Designing a minibinder against the sigma-24 subunit of RNA polymerase

The site on this target, an RNA polymerase sigma-24 subunit of the ECF subfamily, posed a problem of mixed chemistry. Its helices presented aliphatic and aromatic side chains among arginines and acidic residues, so a binder had to cover greasy surface without stranding charges away from water. Every structure and outcome below was computed, and none rests on a binding measurement.

Target sequence: MVYDSCVAQETSWDADEALTAVYTAHYTSLVRLGALLLRDTGAAEEIVQDAFVAMHARWHRLRDPHKALAYLRTAVVNRCRSRQRHLVVVDKHLPRSLPDEPSAEQAVLRTVETDRVIEAMRTLPERQRTVMVLRYYGDLSEAEIADTMGISRGSVKSHAARASKSLRQVLERNV

Starting binder, 64 residues: MSEEEEDELWEYILKYLANIGEKDPEEIFSPKEMERLREFAKKLGASSVEELLERVRRKYLGVR

In silico complex, binder last:
């Protein structure tokens, strides 16, 4: 029985251990980020899974869970934005698939308090939704949002202001 | 409160609501933001930030 003492000379974080830790901590939030950007649960899960594969392959350069999370967020956001542009330009014809099976994203969306905000976000037009999702679920600054979307900071502010008013109306009860 | 203050408070409310169920207020808000929330709590007659946030949950997420 020498399974644990001699073989473990590299017991510091290896890529598999990092994958497990970061996945356990962040998979659900990353899927939520993608699902809000795309309104397509299956596409979001694919993008997140691909981002984790890429993070695993790069672990030797990252070596830090904070850097891994930053890498994953950037990868998810960039892939979602690319998918959004692709859908507008190339994928005008209907995807053949119907809504996917329940997922971890759907389980998170079913918490009573979280469900209302997420459903309100889903009612926003794409640019307004993207700004607000990147701000509150992606933790991006106004400048980072502008860079990510390829628009001016003034446009980010304008989209955010309109989105903020819309969200307030949707969430506020009439009296 | 001024319109600018109402917009500022609404931004804090959205930040809180988007993170509810995943983060505690101390994880959501920086110390500077918590201080600002205490100022809003005083203006709105809440005894603490905790009470202010409870009012927010009832108003925007609660069942009647």
């Amino acid at each position: 029985m020498v399974y644990d003492s001699c073989v473990a000379q590299e017991t510091s974080w290896d890529a598999d251990e990092a994958l497990t830790a970061v996945y356990t901590a962040h998979y659900t939030s990353l899927v939520r980020l993608g699902a809000l950007l795309l309104r397509d649960t299956g596409a979001a899960e694919e993008i997140v899974q691909d981002a984790f594969v890429a993070m695993h392959a790069r672990w030797h350069r990252l070596r830090d869970p904070h850097k891994a999370l930053a890498y994953l967020r950037t990868a998810v956001v960039n892939r979602c934005r690319s998918r959004q542009r692709h859908l507008v330009v190339v994928d005008k014809h209907l995807p053949r698939s119907l809504p996917d099976e329940p997922s971890a994203e759907q389980a998170v969306l079913r918490t009573v308090e979280t469900d209302r905000v997420i459903e309100a976000m889903r009612t926003l037009p794409e640019r307004q939704r993207t700004v607000m999702v990147l701000r509150y679920y992606g933790d991006l600054s106004e400048a980072e949002i502008a860079d990510t979307m390829g628009i001016s900071r003034g446009s980010v502010k304008s989209h955010a202001a309109r989105a903020s008013k819309s969200l307030r109306q949707v969430l506020e009860r009439n009296v | 409160m001024s319109e600018e203050e109402e917009d500022e408070l609404w931004e804090y409310i959205l930040k809180y609501l988007a993170n509810i169920g995943e983060k505690d207020p101390e994880e959501i808000f920086s110390p500077k933001e918590m201080e600002r929330l205490r100022e809003f709590a005083k203006k709105l007659g809440a005894s603490s930030v905790e009470e202010l946030l409870e009012r927010v949950r009832r108003k925007y997420l609660g069942v009647r």

Each round made substitutions in the template, meaning the best design up to that point, and was judged against it.

Round 1. W10H made predicted binding much weaker. In the binder's first helix, W10 had hydrogen bonded to target S164 and lain against L167, R168 and L171. Histidine reached only R168, and binder I20 and R57 lost their contacts with target E113. The smaller ring probably could not span this patch, and W10 was retained.

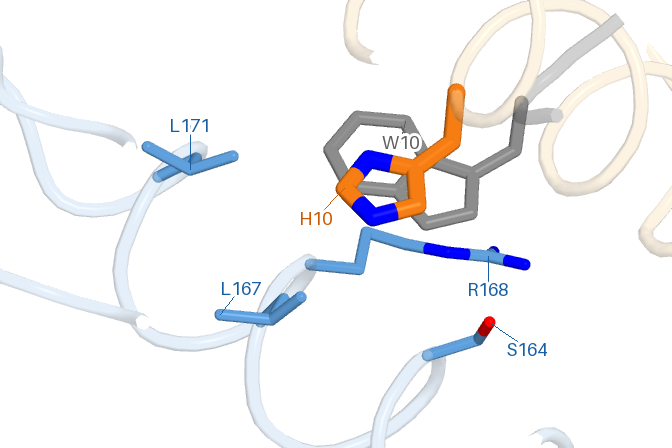
W10H, with the old side chain in gray, the new one in orange, and target S164, L167, R168 and L171 in blue. Only one of the repeated predictions is pictured each time, with dashes for its possible hydrogen bonds; a bond that most other predictions lack is treated as absent in the text.

Round 2. With E22D, the binder was predicted to perform like the template, which stayed unchanged. The shorter acid preserved this loop position's salt bridge to target R32. The bridge between binder R57 and target E113 disappeared without evident cost, suggesting that it was dispensable.

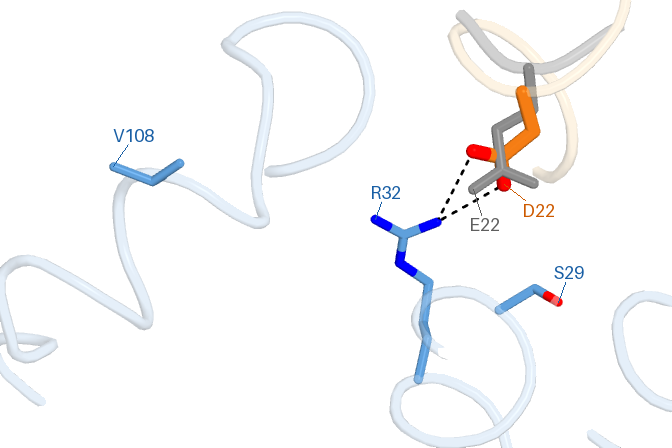
E22D beside target S29, R32 and V108.

Round 3. In the models, Y60K appeared to compromise binding severely and was discarded. Y60, in the binder's third helix, had rested on target L171 and E172 while its backbone hydrogen bonded to R116. Lysine merely grazed them, and binder K23 came close to the like-charged target R73. A flexible, charged chain was probably a poor replacement for the ring's broad packing surface.

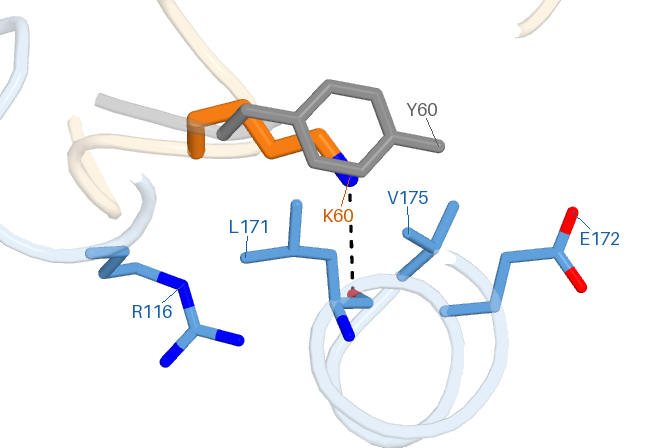
Y60K, with the old binder laid onto the new pose, near target R116, L171, E172 and V175.

Round 4. W10D weakened predicted binding, so tryptophan stayed. Aspartate met target R168 through packing and a salt bridge, but gave up S164, L167 and L171. Binder Y60 also gained contact with target R168, and the backbone of binder L61 with target R116. These gains may explain why it fared less badly than histidine, although neither small residue replaced the indole.

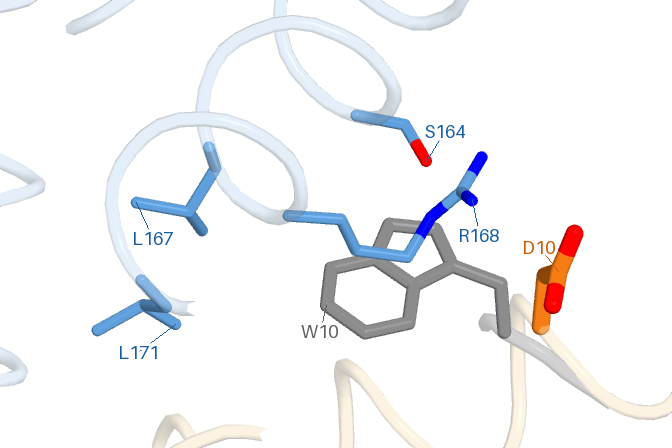
W10D beside target S164, L167, R168 and L171.

Round 5. With E6Q+R57L, the binder was predicted to underperform the template, and both were dropped. Position 6, in the first helix, only brushed target R168 before and after. In the third helix, leucine lost the arginine's salt bridge to target E113 and found no stable partner, while binder I20 also left E113. Since that bridge had been lost harmlessly in round 2, it was an incomplete explanation.

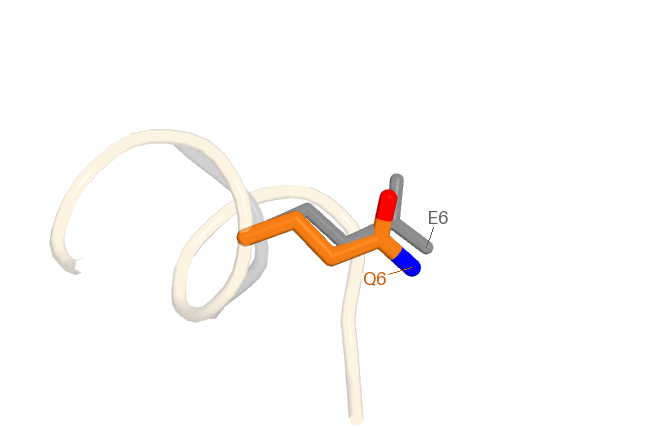
E6Q, with no target residue close enough to be drawn.

Round 6. As modelled, E6M appeared to compromise binding and was not kept. Methionine, like glutamate, scarcely reached target R168, while binder I20 and R57 both lost hold of target E113. The local contacts did not explain the result, but both substitutions at position 6 removed a negative charge near R168, hinting at a longer-range attraction.

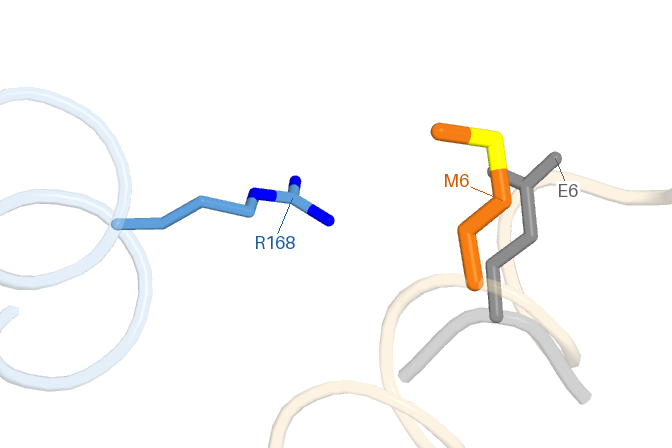
E6M near target R168.

Round 7. A18K made predicted binding far weaker and was rejected. The alanine, in the first helix, had nestled against target Y136 and Y137. With lysine, the binder could not be placed reliably, so there were no new contacts to interpret. A long, charged side chain was plausibly hard to accommodate against this aromatic surface.

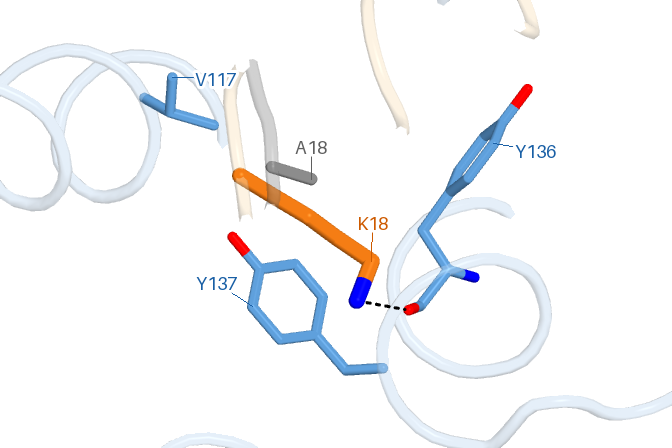
A18K with target V117, Y136 and Y137.

Round 8. With K15V, the binder fell short of the template in the predictions, and lysine stayed. Both side chains leaned on target Y136 from the first helix. Elsewhere, binder E6 gained a salt bridge to target R168, but binder E22 parted from target R32, and binder I20 and R57 from target E113. Valine's branching, which suits helices poorly, may have disturbed the wider fit.

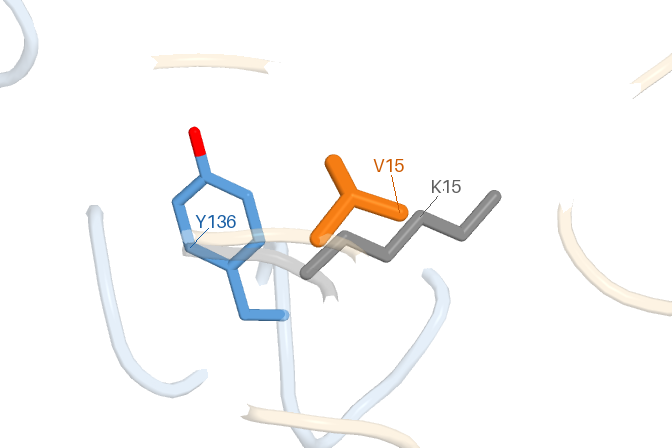
K15V beside target Y136.

Round 9. In the models, K15N+L61Q appeared to be neutral, and the template stood. Asparagine kept the contact with target Y136. In the third helix, L61 had packed against target E113 and R116, whereas glutamine only skimmed T114, D115 and R116; binder I20 also lost its packing. Both positions seemed to tolerate an amide, though opposing effects could have cancelled.

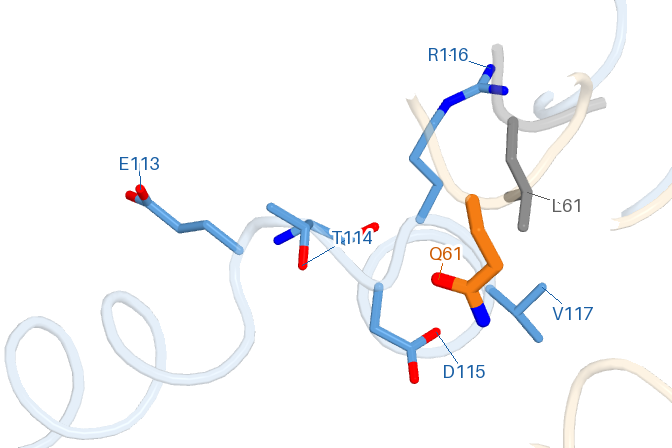
L61Q near target E113, T114, D115, R116 and V117.

Round 10. A18V made predicted binding stronger, and this design became the template. Valine kept alanine's contacts with target Y136 and Y137, and the backbones of binder V18 and I20 now hydrogen bonded to target R32. Binder K15 gained a salt bridge to target D139, and binder N19 a hydrogen bond to the backbone of target Y136. A little more nonpolar bulk apparently seated the whole segment better.

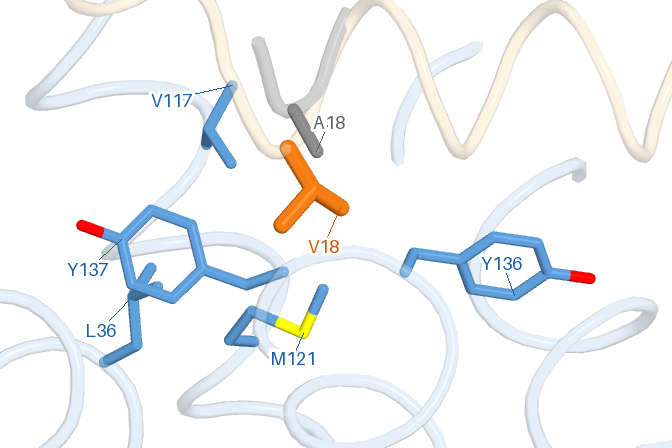
A18V among target L36, V117, M121, Y136 and Y137.

Round 11. With L17K+N19H, both in the first helix, the binder was predicted to underperform the template by a wide margin. Leucine had lightly touched target V117 and L171, whereas lysine lay against E113. Histidine kept asparagine's bond to the target Y136 backbone but lost Y137. The pose shifted: binder W10 gained target L171 but lost its bond to the S164 backbone, and binder E11 and L14 lost target Y136 and S164, respectively. Either substitution could have been responsible, and neither was kept.

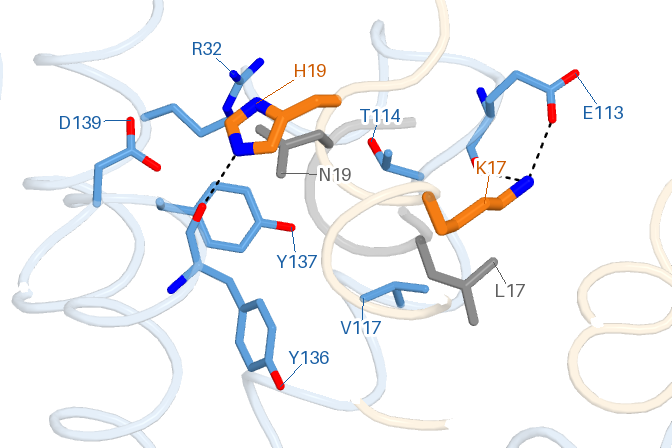
L17K+N19H with target R32, E113, T114, V117, Y136, Y137 and D139.

Round 12. As computed, K15Y+V18L appeared to compromise binding and was set aside. Tyrosine stayed on target Y136 but could not replace lysine's salt bridge to D139. Leucine touched target M121 and Y136, and its backbone bonded to Y137 instead of R32. Binder N19 lost its bond to target Y136, and binder E22 its hold on target Y137, suggesting that the added bulk displaced neighbours.

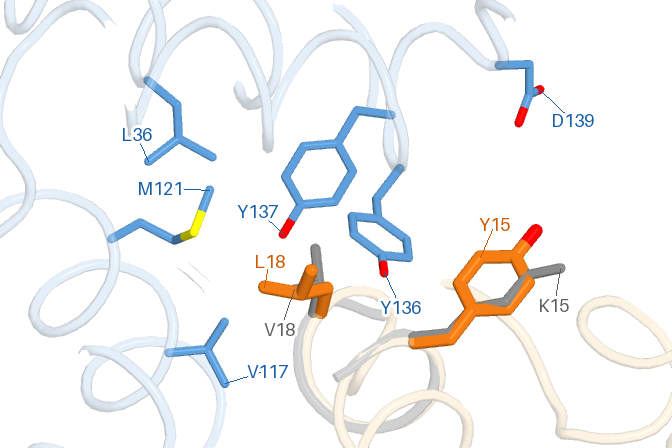
K15Y+V18L with target L36, V117, M121, Y136, Y137 and D139.

Round 13. K15R+V18F made predicted binding much weaker, leaving the template in place. Arginine kept target Y136 but, despite its charge, lost D139. Phenylalanine spread across target V117, M121, Y136, Y137 and L167, yet the backbone bonds from binder positions 18 and 20 to target R32 vanished, as did the bond from binder E22 to target Y137. The ring may have wedged the segment out of position, although its effect was not isolated.

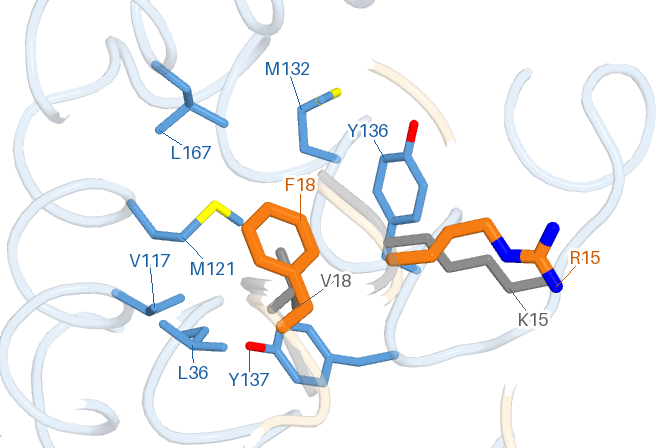
K15R+V18F with target L36, V117, M121, M132, Y136, Y137 and L167.

Round 14. With L17N+I20N, the binder was predicted to fall far below the template, and the pair was dropped. Position 17 exchanged light contact with target V117 and L171 for a glancing one with E113. In the loop, I20 had packed against target E113 and bonded through its backbone to R32, while asparagine hardly reached T111 and E113. Binder L14, V18 and N19 also lost contacts, though W10 gained target L171. Removing nonpolar side chains probably loosened this stretch.

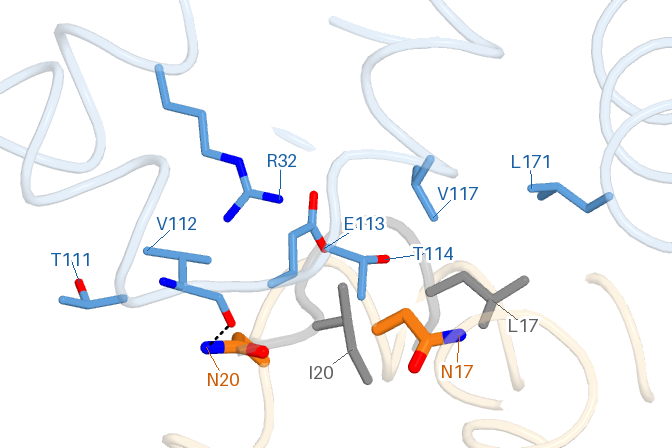
L17N+I20N with target R32, T111, V112, E113, T114, V117 and L171.

Round 15. In the predictions, E22N appeared to be neutral and was not adopted. Asparagine gave up the salt bridge to target R32 but still lay against it, and it preserved the packing and hydrogen bond with Y137. Negative charge therefore seemed unnecessary at this loop position.

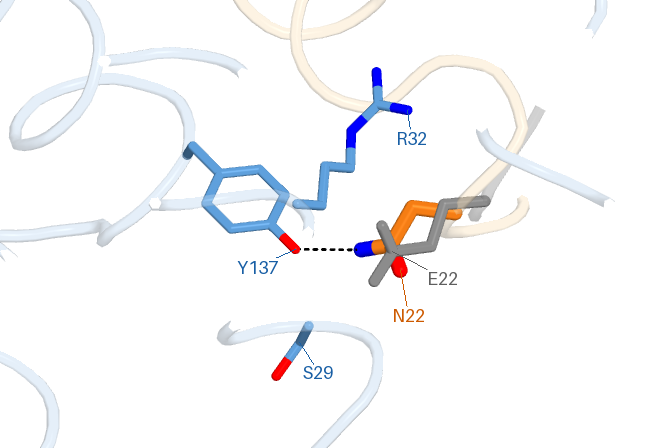
E22N beside target S29, R32 and Y137.

Round 16. L14H+E22L made predicted binding stronger, and both entered the template. In the first helix, histidine kept leucine's contacts with target Y136, S164 and L167 and added M132. L22 traded glutamate's polar bonds for packing against target R32, L33 and Y137. Binder K23 engaged target Y137 and binder E27 paired with target R73, while binder W10 lost target S164 and L167. Broader packing may have outweighed those losses, but neither substitution could be credited alone.

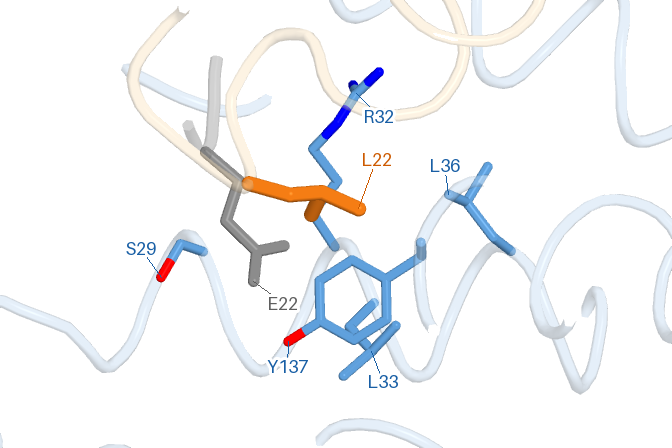
E22L, with the old binder laid onto the new pose, near target S29, R32, L33, L36 and Y137.

The best design carried L14H+A18V+E22L. Its interface was modelled with confidence, and it was predicted to bind far better than the starting binder.

Final sequence: MSEEEEDELWEYIHKYLVNIGLKDPEEIFSPKEMERLREFAKKLGASSVEELLERVRRKYLGVR

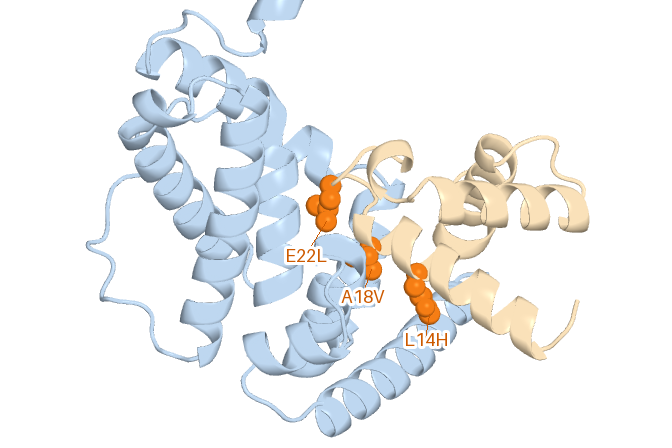
The whole final complex, with the target in pale blue, the binder in pale orange and the side chains that differ from the start as orange spheres.

The predictions favored a first helix fitted closely against target Y136 and Y137. Binder position 18 did best with compact, nonpolar valine; lysine fared very poorly, and designs with leucine or phenylalanine lost ground, albeit with position 15 also changed. Nearby, binder K15 paired with target D139, and binder N19 bonded to the target backbone. Histidine at binder position 14 and leucine at 22 were favored as a pair.

Toward target R168 and L171, the models preferred large aromatics at binder positions 10 and 60, and probably an acid at 6. They argued against small polar residues at 10, lysine at 60 and, on the evidence of paired substitutions, polar replacements for binder L17 and I20. Overall, they favored snug nonpolar packing that left neighbouring polar contacts in place, and an extra salt bridge or a bigger side chain did not guarantee a gain.